The starting design was a 63-residue minibinder, a compact protein built largely of β-strands, modeled against a single domain of its target. That target is the C-terminal domain-containing protein of the cell division protein FtsQ/DivIB from unclassified Hydrogenophilales, a member of a family that helps bacteria assemble their division machinery. Everything said here about structure or binding comes from computation; none of it was measured at the bench.

The target sequence is: MVVSLVEQVPVARWNDNALVNGEGGVFVAAASGALPRLSGPEESSAEVVAAYQRYQTALKPLDMNIAELRLSPRRAWWIRLDNGMELALGRQQTDARLARFVLFYPRLLSAQAVTHIAPVKALGSAMAEGGILKPAAPIIPLSVDLRYADGFAVRMPNGVSPFKPSTS

The starting binder sequence is: GKWYLVYEDKDGKLRIKEILERYYYENPDGDDYITLLLKDEDGTLIEYPQKNDKKAVFIIIKQ

Predicted complex (target, then binder):
């Protein structure tokens, strides 16, 4: 019997009961701590780990981390970020779609900051020194669908729009 | 919560329209195609892509 002590360094959990290393090697071991969860068809582990690494790099300008990455049986990619936001990347051009989201998302936040004012009854003119008008904390979309050529679809919490559009 | 289409208009400004309905159909070569029923800010209903458009790129939503 050859006993191979696990010198594997997991980068993520894989499907239900396994771990995966940075090369996509799947192994079973006890794991502690907060690892991201990767999932997909059993033969796809190397592909999903490679995508995880590329997508995590792409998200660095937003300071966002992937909590979960899925490759569906129909080969569609889906991400849950550590702030809870879900991204649907689809089956095609996923790196480009994510890059476009990274470029647009700060603009969405800027549009929110102009139009979403925190409730003033507690913080009106009695706000802290240094600024009279402070933007409200960003409202994180629940879901973002990146499969659109001319934009993206966002699902917002009940009663919230992504930002207040200007007149026409 | 509700869904919104976020897009850039011809002047480079971000705009939104509420997505009321999604109608989608199979594309064997990629993401499924979808037609959206949108609500403009004045309440006007808009089909996207517009059905008489020459070569609109269909956009797909999949669950």
């Amino acid at each position: 019997m050859v006993v191979s002590l696990v010198e594997q360094v997991p980068v993520a959990r894989w499907n239900d009961n396994a771990l995966v290393n940075g090369e996509g090697g799947v192994f079973v071991a006890a794991a502690s701590g907060a690892l991201p969860r990767l999932s997909g068809p059993e033969e796809s582990s190397a592909e999903v780990v490679a995508a995880y690494q590329r997508y995590q790099t792409a998200l660095k300008p937003l300071d966002m981390n992937i909590a979960e990455l899925r490759l569906s049986p129909r080969r569609a990619w889906w991400i849950r970020l550590d702030n809870g936001m879900e991204l649907a990347l689809g089956r095609q051009q996923t790196d480009a779609r994510l890059a476009r989201f990274v470029l647009f998302y700060p603009r969405l936040l800027s549009a929110q900051a102009v139009t979403h004012i925190a409730p003033v009854k507690a913080l009106g003119s009695a706000m802290a020194e240094g600024g009279i008008l402070k933007p409200a904390a960003p409202i994180i979309p629940l879901s973002v669908d990146l499969r659109y050529a001319d934009g993206f679809a966002v699902r917002m919490p009940n009663g919230v729009s992504p930002f207040k559009p200007s007149t026409s | 919560g509700k869904w919104y289409l976020v897009y850039e208009d011809k002047d480079g400004k971000l705009r939104i329209k509420e997505i009321l309905e999604r109608y989608y159909y199979e594309n064997p070569d990629g993401d499924d195609y979808i037609t959206l029923l949108l609500k403009d800010e004045d309440g006007t209903l808009i089909e996207y892509p517009q059905k008489n458009d020459k070569k609109a790129v269909f956009i797909i939503i999949k669950q």

In the predicted complex, the binder's first strand lay along a target strand. The backbones of binder Lys2, Tyr4 and Val6 hydrogen-bonded with those of target Met156, Val154 and Phe152, while binder Trp3 packed over Ser143, Asp145, Ala153, Val154 and Arg155. The second strand brought Leu14 and Ile16 against a greasy patch around target Phe104, Pro162, Phe163 and Pro165. The rest of the site was rich in arginine. Binder Glu8 formed a salt bridge with target Arg107, Asp31 with Arg97, and Asp32 with Arg74, while Leu5 and Leu36 packed on Tyr148. Each mutant below was built on the running best, at first this starting design, and took its place only if it was predicted to bind better.

The first mutant carried Asp31→Asn on the third strand and Ile61→Leu in the C-terminal loop. Binding by this variant was predicted to trail that of the running best. Asp31 had packed on target Gly90, Arg91 and Arg147, hydrogen-bonded to the backbone of Arg91 and paired with Arg97; Asn31 kept none of this in a pose that had shifted. Losing the negative charge beside these arginines probably hurt. Residue 61 touched nothing on the target before or after, though its share in the result cannot be excluded.

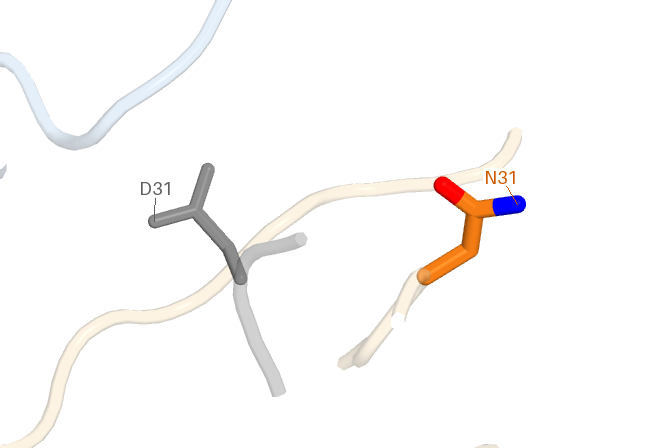
Close-up of Asp31→Asn, with the old side chain gray and the new one orange, the old binder laid onto the new pose, and no target residue (blue where shown) close enough to be drawn. Only one of the repeated predictions is pictured each time, with dashes for its possible hydrogen bonds; the text counts only contacts that most of the models share.

The next mutant combined Ile59→Ser and Ile60→Val, both on the fifth strand. The consequence was preserved binding, as far as the prediction could tell. Neither position made a steady contact with the target in either version, which probably explains the small effect. Elsewhere, binder Leu14 let go of target Phe163 and Ile16 of Pro165, while Glu8 gained packing on Phe104. Those small rearrangements evidently need not cost predicted affinity.

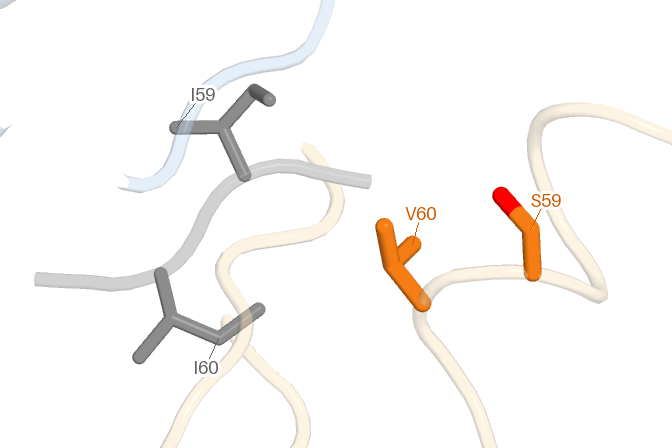
Close-up of Ile59→Ser and Ile60→Val, the old binder laid onto the new pose, with no target residue close enough to be drawn.

Leu36→Glu, on the third strand, was then paired with Ile61→Leu. What was modeled in this case appeared to impair binding to the target. Yet Glu36 still packed on target Tyr148, as Leu36 had, and added a hydrogen bond to it. A plausible reading is that a charged side chain suits this aromatic surface less well than a greasy one. The listed contacts do not prove that, and Ile61→Leu, again without a contact of its own, came along too.

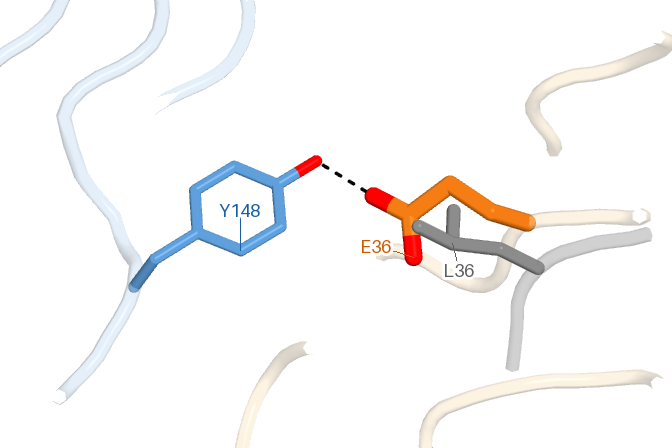
Close-up of Leu36→Glu, with target Tyr148 drawn.

On the first strand, Tyr4→Asp was combined with its neighbor Leu5→Ile. Binding by this variant was predicted to fall far behind that of the running best, and the model no longer placed the binder with confidence. Tyr4 had packed on target Met156, Ser161 and Pro162, and Leu5 on Tyr148. A small, negatively charged aspartate was probably a poor substitute for a large aromatic ring on that mostly greasy surface. The conservative change at residue 5 may have contributed as well.

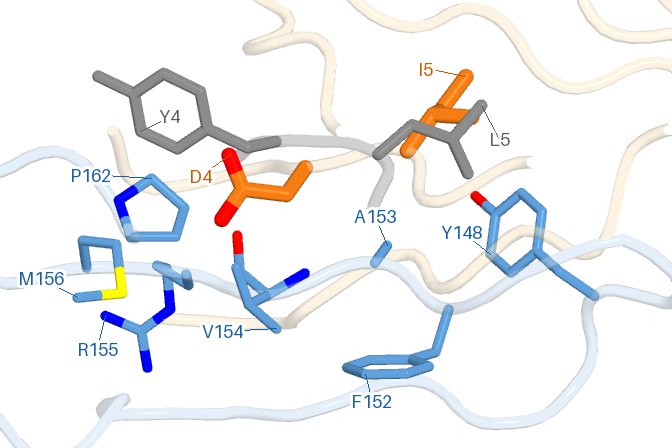
Close-up of Tyr4→Asp and Leu5→Ile laid onto the earlier design's pose, with target Tyr148, Phe152, Ala153, Val154, Arg155, Met156 and Pro162 drawn.

The following mutant carried Leu14→Phe and Arg15→Gln on the second strand. The consequence was weakened predicted binding, again without a trustworthy pose. Leu14 had sat against target Phe104, Arg107 and Phe163, whereas Arg15 had made only marginal contact with Phe163, Ser166 and Ser168. Phenylalanine is also hydrophobic, so lost greasiness is not the answer; its greater bulk may have fitted poorly. The two replacements cannot be separated here.

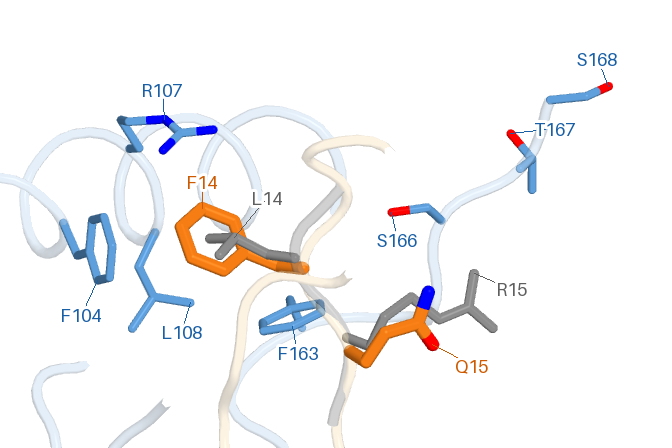
Close-up of Leu14→Phe and Arg15→Gln, with target Phe104, Arg107, Leu108, Phe163, Ser166, Thr167 and Ser168 drawn.

Tyr4→Arg was tried together with Gly30→Thr, the latter at the start of the third strand. What was modeled here appeared to impair binding to the target severely, and no reliable placement was found. The tyrosine had covered target Met156, Ser161 and Pro162, and the backbone of Gly30 had hydrogen-bonded to Arg91. Arginine is long enough to reach, but its positive charge was probably unwelcome in a mostly uncharged pocket. The glycine replacement shares the doubt.

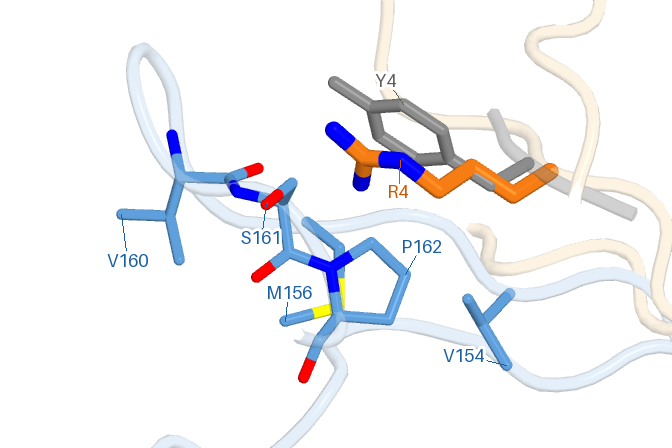
Close-up of Tyr4→Arg laid onto the earlier design's pose, with target Val154, Met156, Val160, Ser161 and Pro162 drawn.

Another mutant joined Tyr48→Met on the fourth strand to Ile59→Thr on the fifth. Binding by this variant was predicted to resemble that of the running best. Met48 gave up the hydrogen bond that Tyr48 had made to target Asp150, and residue 59 stayed out of contact. The pose shifted and binder Gln50 came to pack on target Tyr148, which may have offset the loss. The tyrosine's hydrogen bond therefore looked dispensable in this setting.

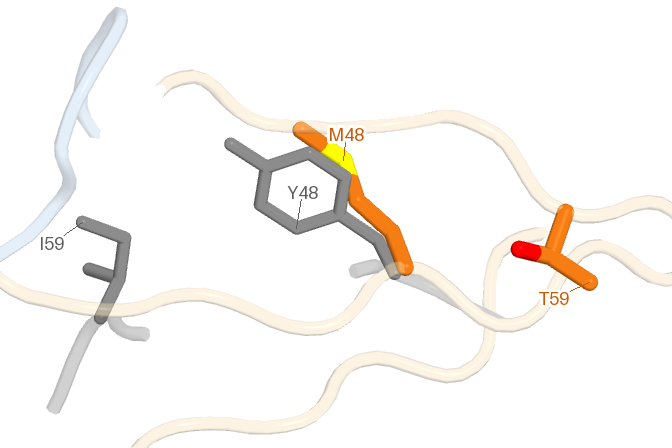
Close-up of Tyr48→Met and Ile59→Thr, the old binder laid onto the new pose, with no target residue close enough to be drawn.

Leu14→Phe came back, this time with Arg15→His. The consequence was, once more, weakened predicted binding. Here the pose could be read: Phe14 packed on target Arg107, Leu108, Ala111 and Phe163, but no longer on Phe104. His15 kept only a faint contact with Phe163. Nearby, the hydrogen bond from the backbone of binder Gly12 to Arg107 disappeared, as did Trp3's packing on Asp145. The larger ring seems to have found partners at the expense of its surroundings, and phenylalanine had now fared poorly beside two different residues at position 15.

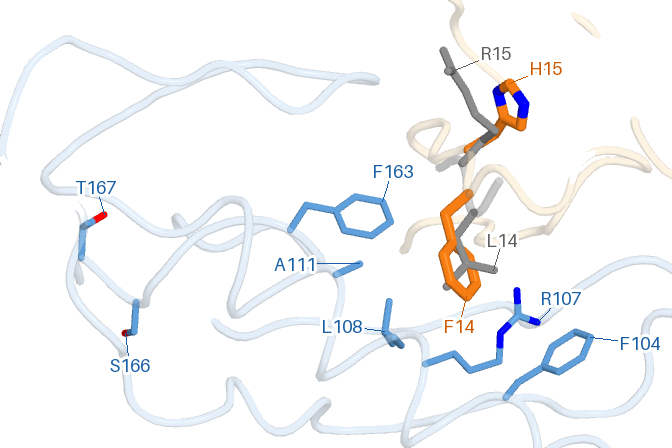
Close-up of Leu14→Phe and Arg15→His, with target Phe104, Arg107, Leu108, Ala111, Phe163, Ser166 and Thr167 drawn.

Ile19→Leu, on the second strand, was paired with Ile59→Ala. What was modeled in this case appeared to impair binding to the target, and confidence in the pose was lost. Ile19 had packed on target Ala153, while Ile59 had touched nothing. Leucine is as greasy as isoleucine and the same size, so only the side chain's shape differed at residue 19. The old contacts do not say which replacement did the harm.

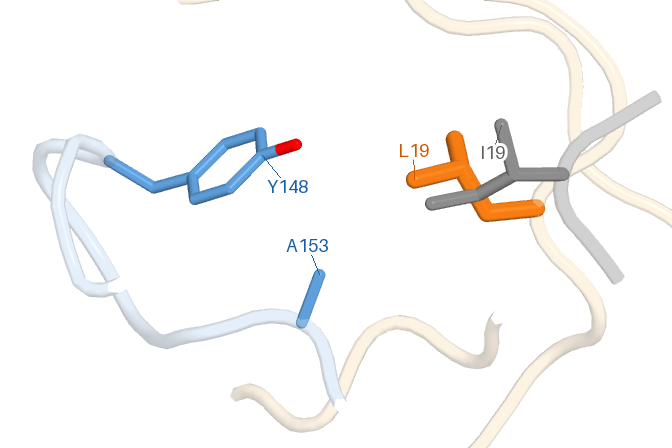
Close-up of Ile19→Leu, with target Tyr148 and Ala153 drawn.

A similar swap, Ile16→Leu, was combined with Gly30→Pro. Binding by this variant was predicted to trail that of the running best, with no dependable pose. Ile16 had packed on target Pro162, Phe163 and Pro165, and leucine would keep that greasy character. Proline at residue 30 may have been the heavier burden, since it is rigid and replaced a glycine whose backbone held Arg91. That remains a guess, as the two changes came together.

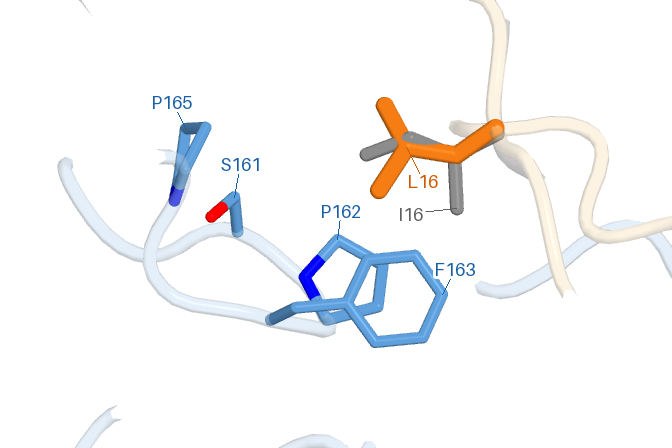
Close-up of Ile16→Leu, with target Ser161, Pro162, Phe163 and Pro165 drawn.

Lys2→Glu, near the N-terminus, was joined to Glu8→Gln at the end of the first strand. The consequence was weakened predicted binding. Residue 2 kept its backbone pairing with target Met156 despite the reversed charge. At residue 8, the salt bridge with target Arg107 was gone, and Gln8 packed on Phe104 instead. Glutamine is nearly the same size as glutamate but uncharged, so the missing charge is the likelier cause, though Lys2→Glu was not tested apart.

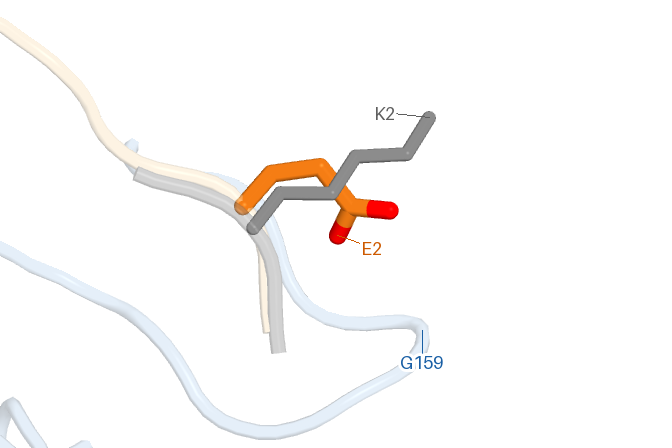
Close-up of Lys2→Glu, with target Gly159 drawn.

Lys2→Tyr was then combined with Leu14→His. What was modeled here appeared to impair binding to the target badly, and the binder could not be placed with confidence. Lys2 had contributed its backbone pairing with target Met156, and Leu14 its packing on Phe104, Arg107 and Phe163. Histidine is more polar than leucine and probably suited that greasy contact poorly. The pairing leaves the blame formally open.

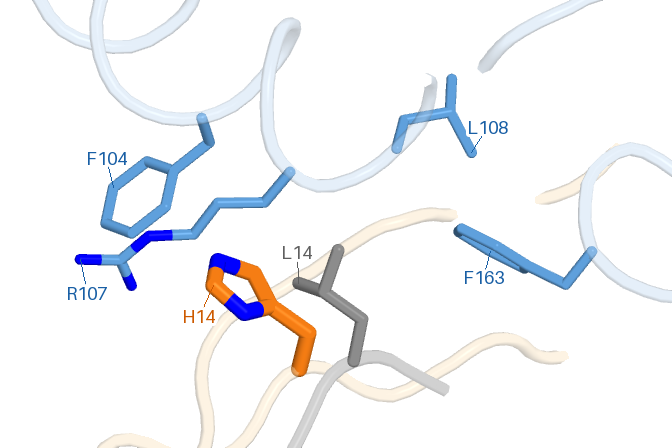
Close-up of Leu14→His, with target Phe104, Arg107, Leu108 and Phe163 drawn.

The next mutant carried Val6→Ala on the first strand and Ile60→Phe on the fifth. Binding by this variant was predicted to trail that of the running best, and the pose became unreliable. Val6 had packed on target Phe152, Val154 and Pro162 while its backbone paired with Phe152. Alanine stays greasy but is smaller, so it probably filled the space less completely. The bulky phenylalanine at residue 60, a position without target contact, could also have played a part.

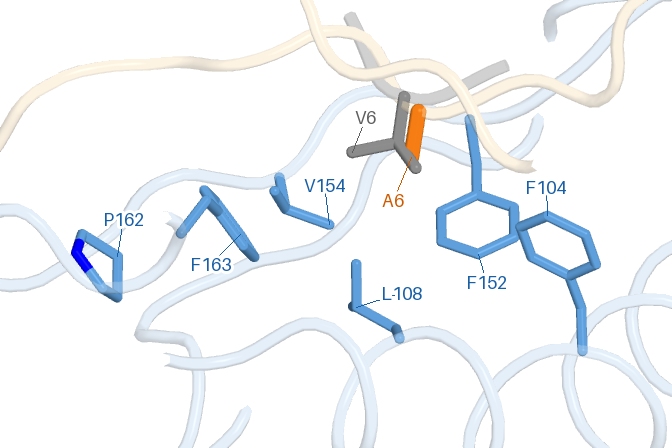
Close-up of Val6→Ala, with target Phe104, Leu108, Phe152, Val154, Pro162 and Phe163 drawn.

Asp31→Gln was paired with Ile59→Ala. The consequence was weakened predicted binding, with no pose firm enough to interpret. As with the earlier asparagine, glutamine removed the negative charge that had faced target Arg97 and Arg91. That loss is the simplest inference, although Ile59→Ala had also been present in another weakened mutant.

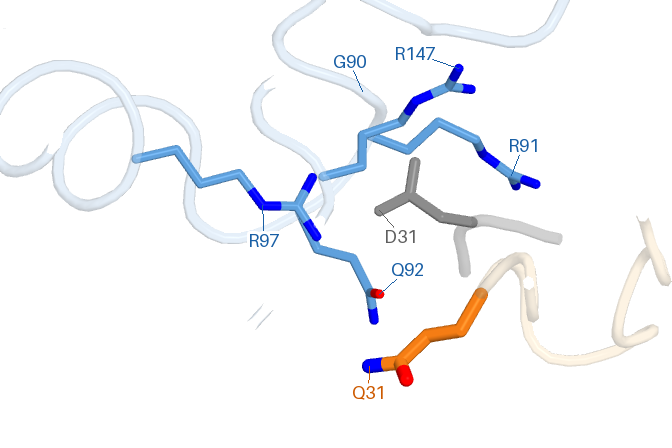
Close-up of Asp31→Gln laid onto the earlier design's pose, with target Gly90, Arg91, Gln92, Arg97 and Arg147 drawn.

Lys2→Arg was joined to Val6→Gln. What was modeled in this case appeared to impair binding to the target by a large margin, and the predicted placement fell apart. Residue 2 kept its positive charge. At residue 6, a polar side chain took the place of one packed on target Phe152, Val154 and Pro162, which is probably the more damaging of the two changes.

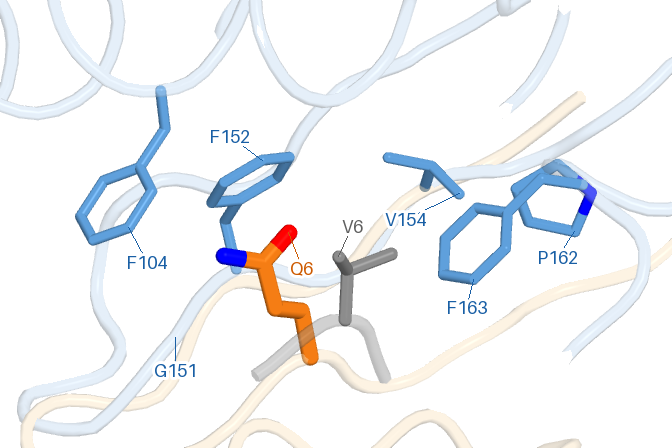
Close-up of Val6→Gln laid onto the earlier design's pose, with target Phe104, Gly151, Phe152, Val154, Pro162 and Phe163 drawn.

Tyr24→Ile, on the second strand, was combined with Pro49→Tyr on the fourth. Binding by this variant was predicted to surpass that of the running best by far, and both replacements were carried forward. Tyr24 had made no steady contact, whereas Ile24 packed on target Arg147. In the shifted pose, binder Glu26 also packed on Arg147 and formed a salt bridge with it. This new grip on the arginine probably helped. Tyr49 touched nothing on the target, so its contribution is unexplained.

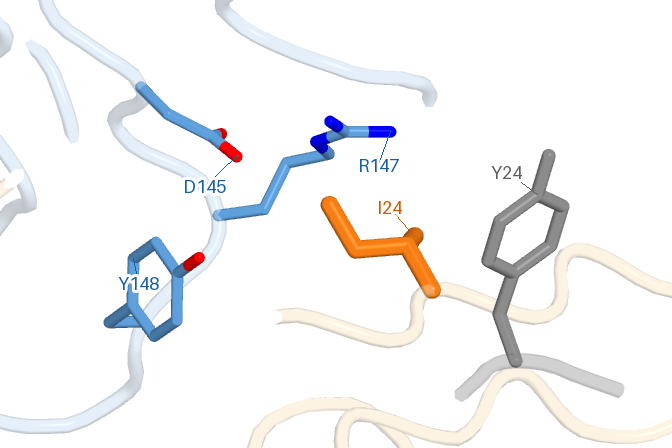
Close-up of Tyr24→Ile, with target Asp145, Arg147 and Tyr148 drawn.

On this new running best, Gly1→Asp was tried with Lys2→Tyr. The consequence was preserved predicted binding. Asp1 packed on target Leu142 and Arg155, formed a salt bridge with Arg155 and hydrogen-bonded to the backbone of Asn158, which the backbone of Gly1 had contacted before. Tyr2 kept the backbone pairing with Met156. The extra salt bridge brought no visible gain, perhaps because Trp3 lost its packing on Ser143.

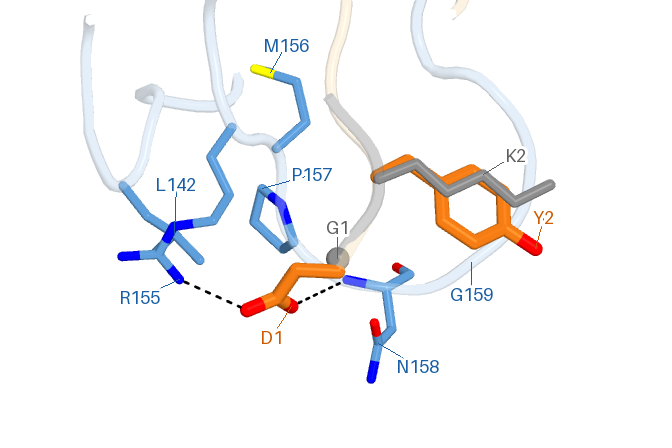
Close-up of Gly1→Asp and Lys2→Tyr, with target Leu142, Arg155, Met156, Pro157, Asn158 and Gly159 drawn.

Trp3→His and Val6→Ser both fell on the first strand. What was modeled here appeared to impair binding to the target drastically, and no confident complex remained. Trp3 had spread over target Ser143, Asp145, Ala153, Val154 and Arg155, and Val6 had packed on Phe152 and Val154. Both replacements were smaller and more polar, so the loss of greasy surface is a reasonable explanation. Their separate shares are unknown.

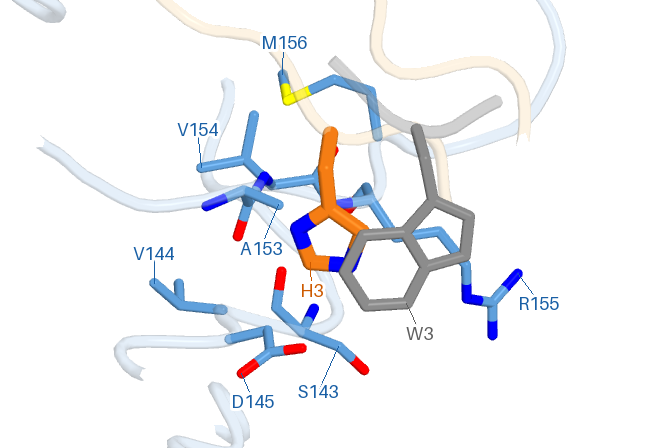
Close-up of Trp3→His laid onto the earlier design's pose, with target Ser143, Val144, Asp145, Ala153, Val154, Arg155 and Met156 drawn.

Asp32→Leu, on the third strand, was paired with Phe58→Tyr on the fifth. Binding by this variant was predicted to surpass that of the running best, a plain gain, and both replacements were kept. Asp32 had formed a salt bridge with target Arg91; Leu32 gave that up and packed on Arg147. Tyr58 made a hydrogen bond to Asp150 where Phe58 had made no steady contact. The added packing and the new polar contact together probably outweighed the lost salt bridge.

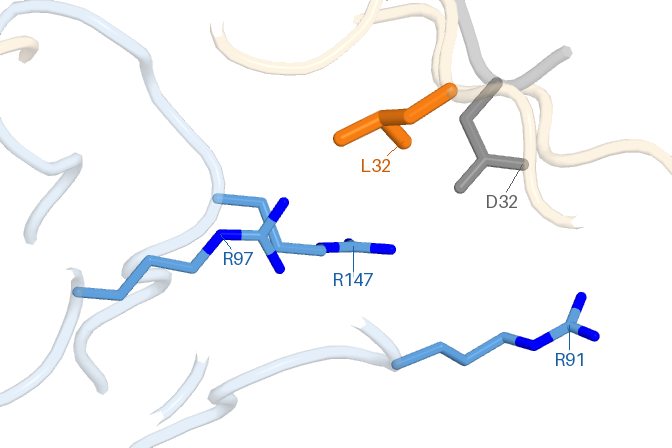
Close-up of Asp32→Leu, with target Arg91, Arg97 and Arg147 drawn.

That mutant was the overall best, carrying Tyr24→Ile, Asp32→Leu, Pro49→Tyr and Phe58→Tyr. Its predicted binding was far stronger than that of the starting design, in a confidently modeled complex.

The final binder sequence is: GKWYLVYEDKDGKLRIKEILERYIYENPDGDLYITLLLKDEDGTLIEYYQKNDKKAVYIIIKQ

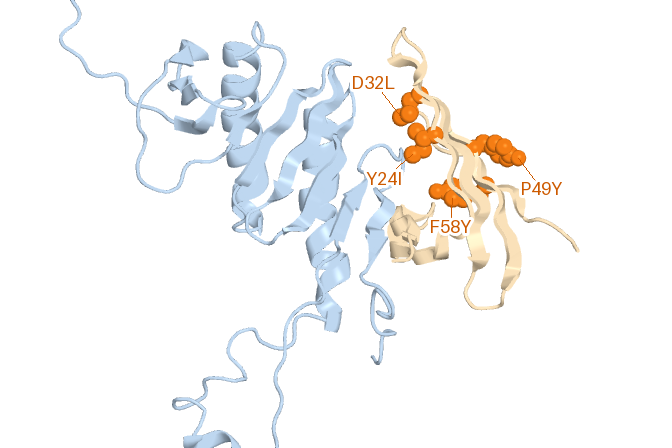
The whole final complex, with the target pale blue, the binder pale orange, and the side chains that differ from the start shown as orange spheres.

For this target, the predictions favor a first strand that pairs with target residues 152 to 156 and keeps large or greasy side chains facing it. Tyr4 fared very badly as aspartate or arginine, and Val6 did poorly as alanine, glutamine or serine. Trp3 is probably worth keeping, though its only replacement came with one at Val6. On the second strand, Leu14 is best left alone: phenylalanine failed twice and histidine once, always in company. Ile16 and Ile19 also seem better kept, on thinner evidence.

The arginines call for a mixed answer. Glu8 appears to earn its place opposite Arg107. Asp31 mattered in the original pose, where neither neutral amide replaced it well, but it makes no notable contact in the final one, where Asp53 pairs with Arg97 instead. Around Arg147, greasy side chains at positions 24, 32 and 34 pack well, so not every arginine needs an acid. Near Tyr148, Leu36 looks preferable to glutamate, and Tyr58 offers a useful hydrogen bond to Asp150.

Residues 1 and 2 tolerated change when altered together, and position 48 accepted methionine. Positions 59 and 60 accepted some substitutions but not clearly all. What the predictions warn against is charged or polar side chains in the greasy patch, and proline or threonine at Gly30, although both of those were tested only alongside other changes.